The target was a DNA-directed RNA polymerase subunit alpha C-terminal domain-containing protein from Paenibacillus.

Target sequence: MGSTFTATGTPLKYQFPMDEVYYKQSIYILASGSRRNPRSIARVLNALHDNGLRTIGDVLRTSLDDLLKLRNFGSTGQQILLELLENFGPGSNL

Starting nanobody, numbered sequentially along its chain: DVQLQASGGGSVQAGGSLRLSCVASQNVSNFIIMGWYRQVPGSQRERVALIILDEIHIAGSVEGRFTISRDNAKNSIYLQMNNLKPEDSAVYYCRAIIGGNYWGQGTQVTVSS

A model of the two together, with the target as the first chain:
Amino acid sequence: MGSTFTATGTPLKYQFPMDEVYYKQSIYILASGSRRNPRSIARVLNALHDNGLRTIGDVLRTSLDDLLKLRNFGSTGQQILLELLENFGPGSNL
Amino acid sequence: DVQLQASGGGSVQAGGSLRLSCVASQNVSNFIIMGWYRQVPGSQRERVALIILDEIHIAGSVEGRFTISRDNAKNSIYLQMNNLKPEDSAVYYCRAIIGGNYWGQGTQVTVSS
Repeated sequence: MGSTFTATGTPLKYQFPMDEVYYKQSIYILASGSRRNPRSIARVLNALHDNGLRTIGDVLRTSLDDLLKLRNFGSTGQQILLELLENFGPGSNL
Repeated sequence: DVQLQASGGGSVQAGGSLRLSCVASQNVSNFIIMGWYRQVPGSQRERVALIILDEIHIAGSVEGRFTISRDNAKNSIYLQMNNLKPEDSAVYYCRAIIGGNYWGQGTQVTVSS
């Protein structure tokens, strides 16, 4: 009997598949994935880091709903993080 | 389970316009990411235009020429392509991320010089 998941409650790893070699790498390697103001990107990554989410694997094991529970991380942070994750994968293979 | 049906492709001269449509089998307001990708044979798919949550993101190569929109009442997303160039020729796919990844079957766009 499987459980019912909402998209926002589903761990990000199931929505953004990537090679497990990246799971131990720093979240800061995601910084090159957006045309946003670099300070806004840094603020988001620093907030994740300060909440103990320091590797890509740490982030991928969370859901959007989990991320709303973090200090200094809200809907704008979710927006930027999703953009960085989508842009990080090679081509359209997400 | 989500099904996506893309349409609206065709042949057009450089400088012309096309509008692509993608109809989803369920409510597009629930999608985390939806949008358009394209692929030329022998190359990997590339991002064209996305709606991430409620924000629109356009690839630099098409910025100012392509516009993405959605119509929640029709469970559809659209790609308006203006000032088309031969390098825009590709199969265009719509995609949705909602707990998983879902792809439409694609629609061919051919731009002749």

All structures and outcomes described here were computed with a structural model, and however plausible, none has been verified by measurement.

The first round changed asparagine 101 to serine in the binder's CDR3, and predicted binding was essentially unchanged. Asparagine had only grazed the target's Tyr14, Gln15, Pro17 and Leu94, and serine still brushed Tyr14 and Gln15. So loose a contact probably offered little to gain or lose. The starting design remained the incumbent.

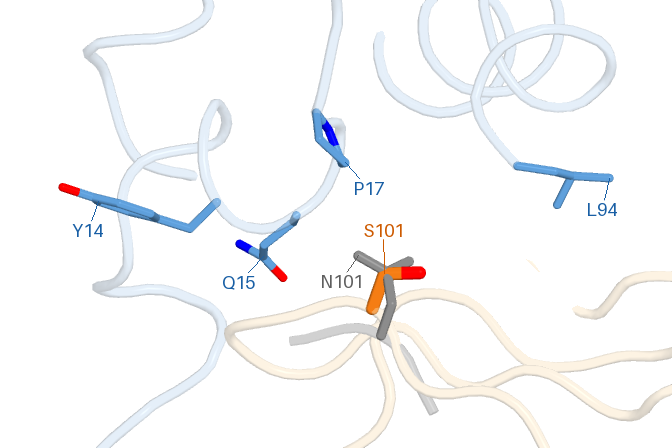
Asparagine 101 to serine near the target's Tyr14, Gln15, Pro17 and Leu94, with the old side chain gray, the new one orange and target residues blue. These views use one predicted model apiece and draw its polar contacts as dashes; the discussion ignores those that don't recur across predictions.

When the next round took isoleucine 97 to alanine, also in CDR3, predicted affinity rose sharply. Both side chains rested against the target's Gln15, but their neighbours gained contacts. The binder's Arg95 now hydrogen-bonded to the backbone of Gln15, while its Asn101 packed against that residue and formed a backbone-to-backbone hydrogen bond with the target's Tyr14. Removing branched bulk apparently let the loop settle, outweighing a lost salt bridge between framework Arg47 and the target's Glu86. This variant became the incumbent.

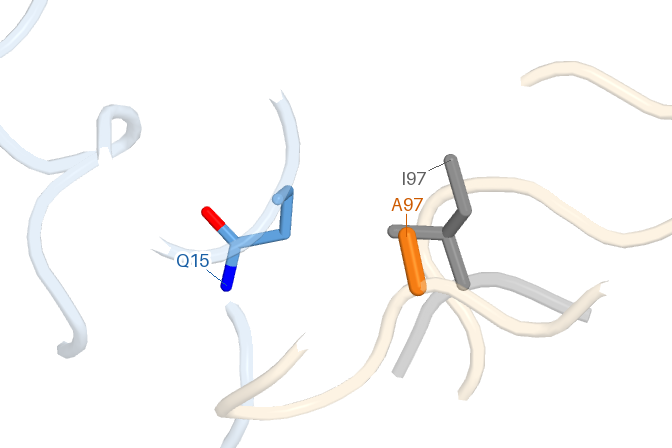
Isoleucine 97 to alanine beside the target's Gln15.

Changing isoleucine 33 to tyrosine in CDR1 made the nanobody far less likely to bind, by the model. Isoleucine had nestled against the target's Phe16 and Glu86, whereas the variant could not be placed reliably. The phenolic ring may have been too large for that space, and it was discarded.

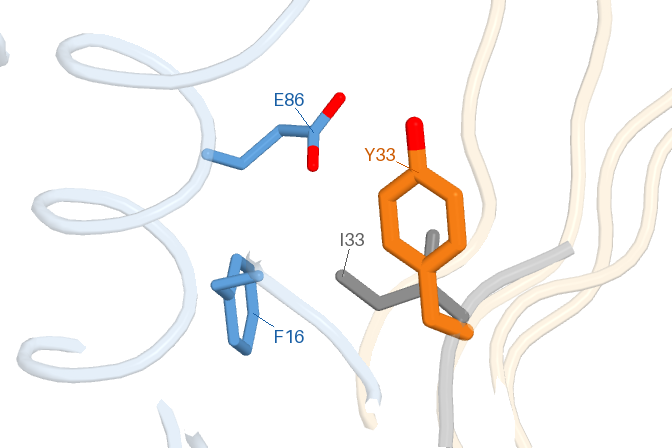
Isoleucine 33 to tyrosine, overlaid on the earlier design's pose, with the target's Phe16 and Glu86.

With arginine 95 to tyrosine in CDR3, computed binding went down steeply. Arginine had linked two parts of the target, hydrogen-bonding to the Gln15 backbone and pairing its charge with Glu86. Tyrosine, being neutral, cannot form that salt bridge, which may explain why no convincing complex emerged. Arginine was kept.

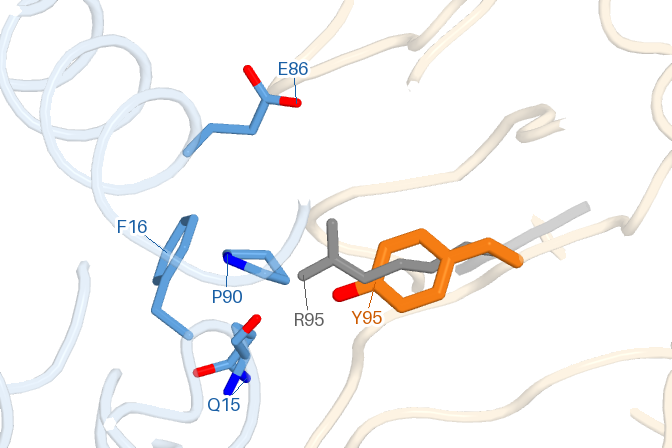
Arginine 95 to tyrosine among the target's Gln15, Phe16, Glu86 and Pro90.

The replacement of glutamate 55 to tryptophan in CDR2 left the modelled interaction much weaker. Glutamate had formed a salt bridge with the target's Arg36 and leaned against Gln79. With a bulky, uncharged indole there, the binding arrangement became uncertain, plausibly because the charge pair was gone. The incumbent stood.

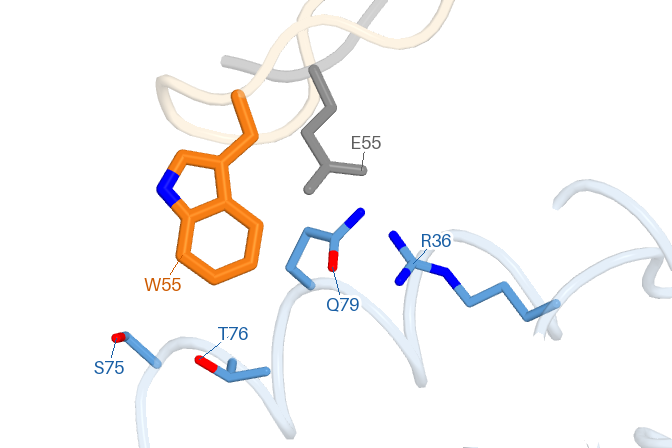
Glutamate 55 to tryptophan near the target's Arg36, Ser75, Thr76 and Gln79.

Asparagine 101 to serine was then tried alongside Ala97, and predicted binding was improved. Serine kept asparagine's backbone hydrogen bond to the target's Tyr14 and its packing against Gln15 and Pro17. Elsewhere, the binder's Ile98 backbone gained a hydrogen bond to Gln15 and its Glu55 gained one to Gln79, while its Arg47 drew away from Glu86. The smaller side chain seemingly helped only once Ala97 had brought this position into close contact. The double variant became the incumbent.

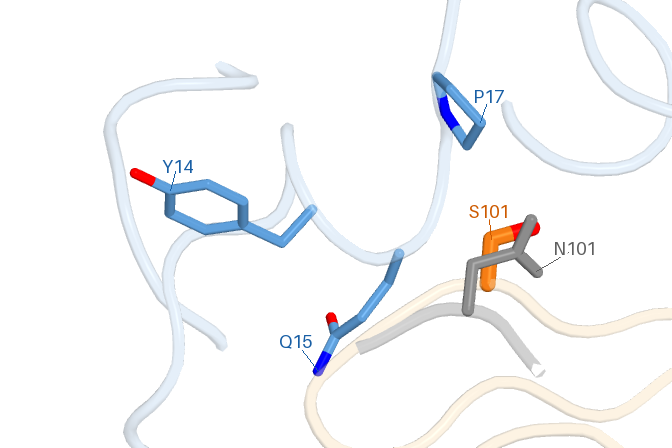
Asparagine 101 to serine against the target's Tyr14, Gln15 and Pro17.

Predicted affinity fell heavily in the round that changed isoleucine 33 to lysine. Although lysine might in principle pair with the target's Glu86, the model found no dependable placement for the binder. The space beside the target's Phe16 probably favored a compact hydrocarbon over a long, charged chain, and isoleucine stayed.

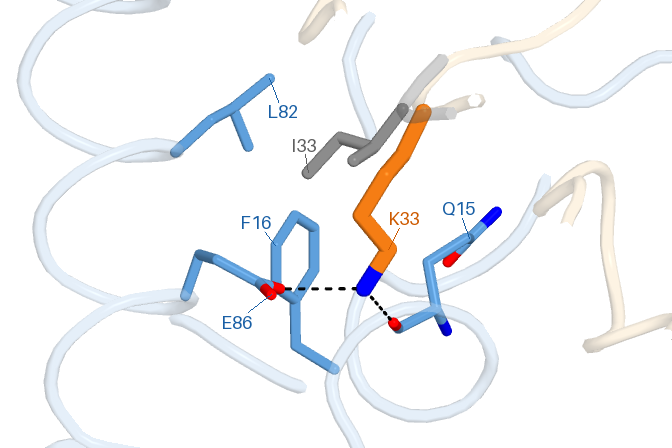
Isoleucine 33 to lysine amid the target's Gln15, Phe16, Leu82 and Glu86.

After glycine 100 to phenylalanine in CDR3, computed binding went down. Glycine had scarcely reached the target's Tyr14 and Gln15, and the new ring packed against Tyr14. However, the binder's Ile33 lost contact with the target's Glu86, and its Ile52 and Glu55 loosened their hold on Gln79. The local gain seemed to disturb the wider fit and was not carried forward.

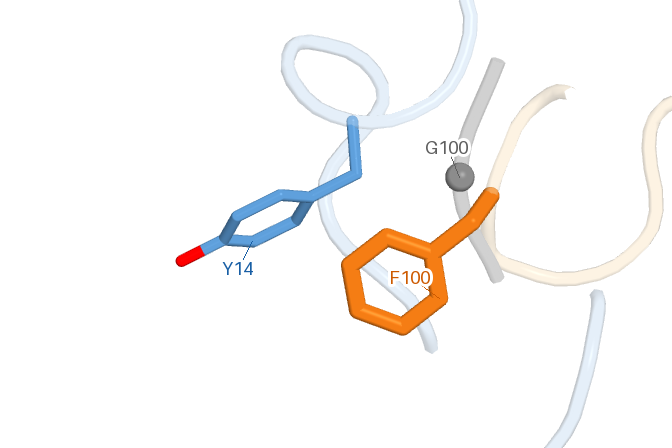
Glycine 100 to phenylalanine beside the target's Tyr14.

At the same position, glycine 100 to leucine greatly reduced predicted binding. Leucine also packed against the target's Tyr14 and brought the same losses, even though the binder's Arg47 recovered its salt bridge with Glu86. The loop may have needed glycine's small size or backbone freedom, so glycine stayed. The contacts did not explain why leucine fared worse than phenylalanine.

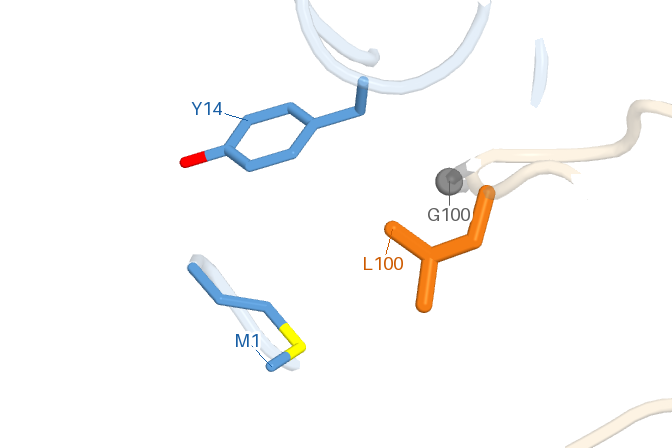
Glycine 100 to leucine near the target's Met1 and Tyr14.

Changing isoleucine 98 to methionine in CDR3 left predicted affinity about level. The position traded a backbone hydrogen bond to the target's Gln15 for packing against Ala7, and the binder's Glu55 lost its hydrogen bond to Gln79. These shifts appeared to cancel, and the incumbent was retained.

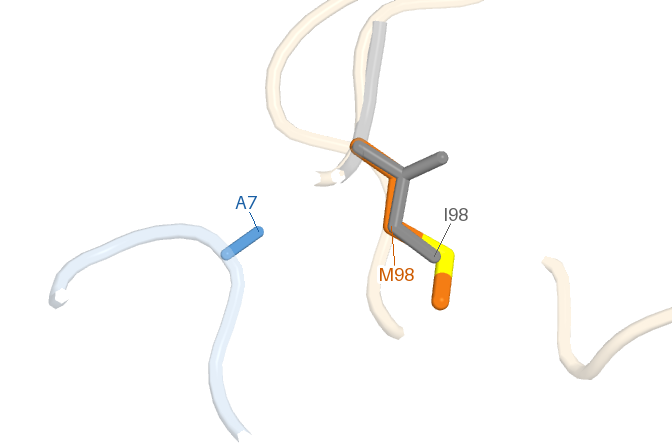
Isoleucine 98 to methionine beside the target's Ala7.

The modelled interaction became far weaker with isoleucine 52 to histidine in CDR2. Isoleucine had lain along a target helix, touching Gln79, Leu82 and Glu83 while its backbone hydrogen-bonded to Gln79. A flat, polar imidazole was presumably a poor substitute against Leu82, and the variant, which had no well-defined binding position, was dropped.

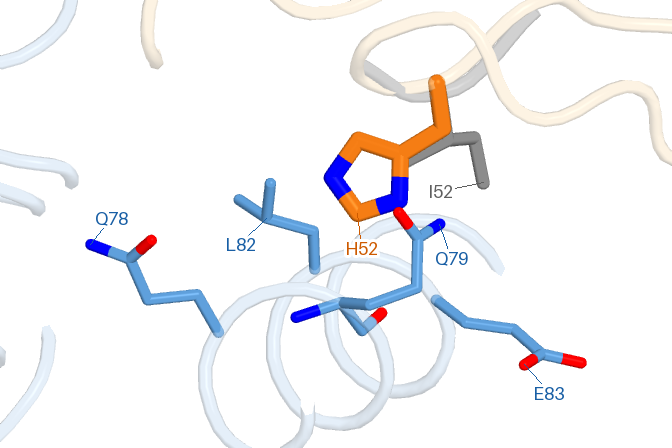
Isoleucine 52 to histidine, overlaid on the earlier design's pose, with the target's Gln78, Gln79, Leu82 and Glu83.

A round changing glutamate 55 to tyrosine made binding much less likely, by the model. Tyrosine still packed against the target's Gln79 but gave up both the hydrogen bond to it and the salt bridge with Arg36. Together with the tryptophan result, this suggested that aromatic surface could not stand in for negative charge here. Glutamate was kept.

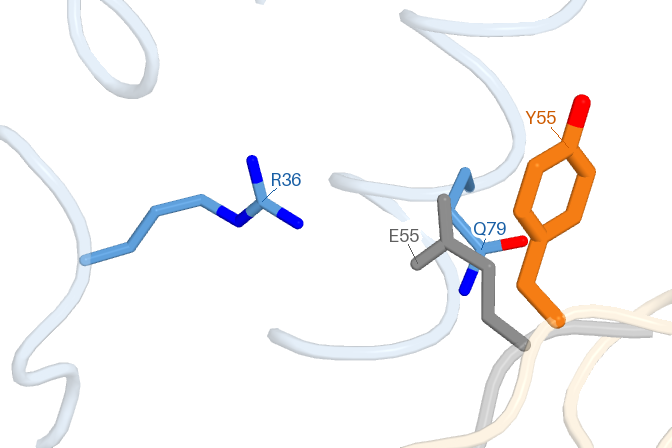
Glutamate 55 to tyrosine with the target's Arg36 and Gln79.

Isoleucine 32 to leucine, in CDR1, raised predicted affinity. Leucine preserved the packing against the target's Ala7, Leu64 and Leu82 and extended it to Thr8 and Gln15. Branching farther from the backbone probably let the same volume fit this largely hydrophobic patch better. The binder's Gly99 took over from Ile98 in hydrogen-bonding to Gln15, and its Leu53 reached Gln78, although its Glu55 lost the hydrogen bond to Gln79. This design became the incumbent.

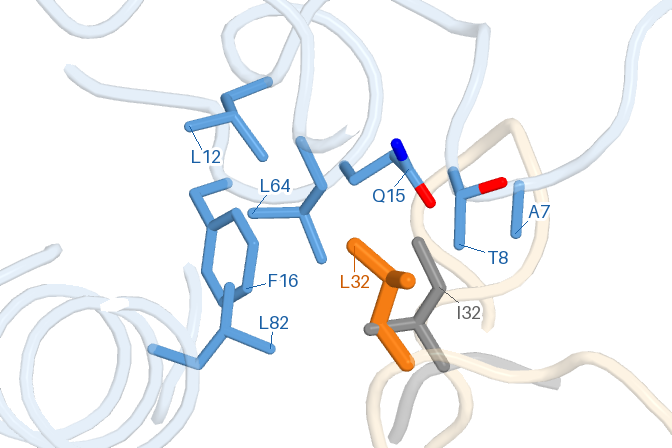
Isoleucine 32 to leucine among target residues including Ala7, Thr8, Gln15, Leu64 and Leu82.

Computed binding dropped steeply on changing serine 101 to glycine. The backbone hydrogen bond to the target's Tyr14 and the packing against Gln15 vanished, leaving only a faint touch on Pro17. The binder's Arg95 and Gly99 also lost their hydrogen bonds to Gln15. Glycine may have made the loop too flexible to hold this network, so serine remained.

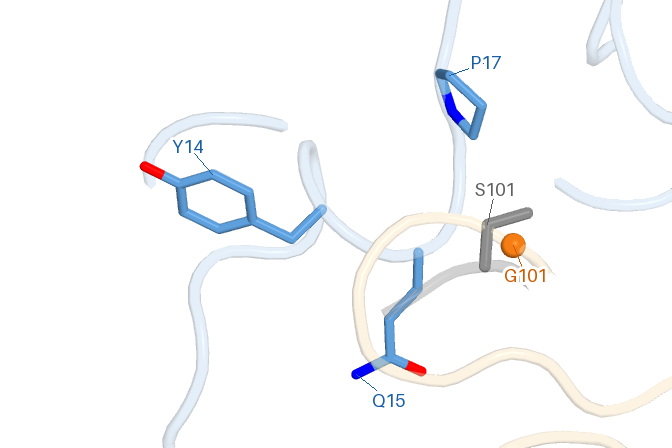
Serine 101 to glycine beside the target's Tyr14, Gln15 and Pro17.

With isoleucine 33 to valine, predicted binding was little changed. Valine kept the packing against the target's Phe16 and Glu86. The binder's Ala97 gained contact with Gln15 and Phe16, while its His57 lost a hydrogen bond to Glu83. Unlike tyrosine or lysine, a small branched hydrocarbon appeared to suffice, but it did not displace the incumbent.

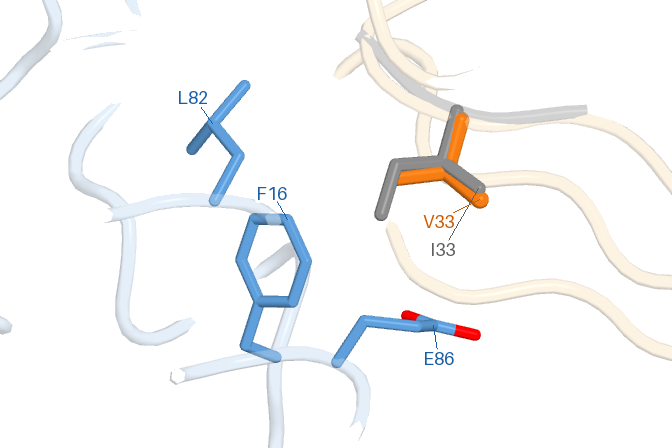
Isoleucine 33 to valine with the target's Phe16, Leu82 and Glu86.

The replacement of leucine 32 to phenylalanine weakened the modelled interaction. The ring still met the target's Ala7, Thr8, Gln15 and Leu64 but missed Leu82. Despite some new contacts elsewhere, hydrogen bonds from the binder's Gly99 to Gln15 and from its His57 to Glu83 were lost. The rigid ring probably fitted the patch less well, and leucine was kept.

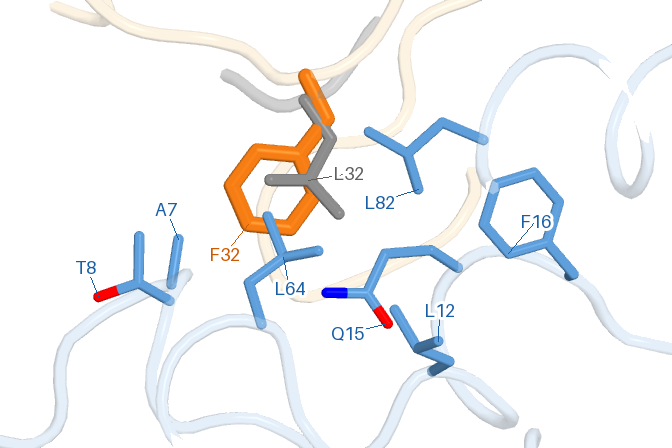
Leucine 32 to phenylalanine among target residues including Ala7, Thr8, Gln15, Leu64 and Leu82.

The best design overall carried Leu32, Ala97 and Ser101. Its interface was modelled with confidence, and its predicted binding was far stronger than that of the starting nanobody.

Final sequence: DVQLQASGGGSVQAGGSLRLSCVASQNVSNFLIMGWYRQVPGSQRERVALIILDEIHIAGSVEGRFTISRDNAKNSIYLQMNNLKPEDSAVYYCRAAIGGSYWGQGTQVTVSS

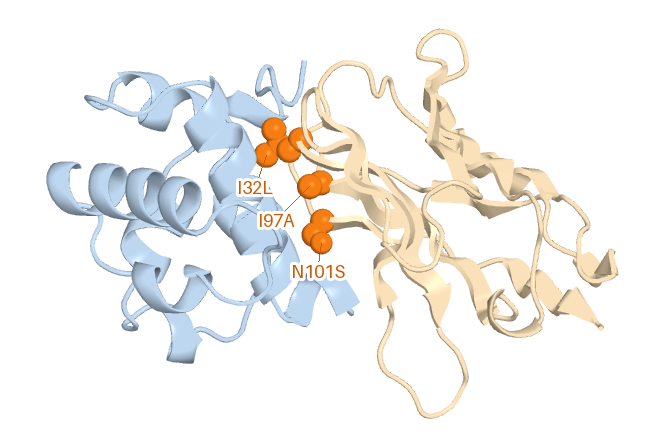
The whole final complex, with the target pale blue, the binder pale orange and the side chains that differ from the start as orange spheres.

Against this target, the predictions favored aliphatic side chains at the hydrophobic contacts: leucine at binder position 32 against the target's Ala7, Leu64 and Leu82, isoleucine or valine at 33 against Phe16, and isoleucine at 52 along the helix bearing Leu82. They also favored matched charges, with the binder's Glu55 facing Arg36 and its Arg95 facing Glu86. In CDR3, they preferred alanine at 97, glycine at 100 and serine at 101, small residues that seemed to let the loop hydrogen-bond to the target's Tyr14 and Gln15. The binder's Tyr37, Arg47, Leu50, Leu53 and His57 also made contact but were never varied.

The replacements to avoid, by the model, were aromatic rings at binder positions 32, 33, 52, 55 and 95, lysine at 33, added bulk at 100 and glycine at 101. Throughout, predicted affinity gained from a closer fit, and never from a larger side chain.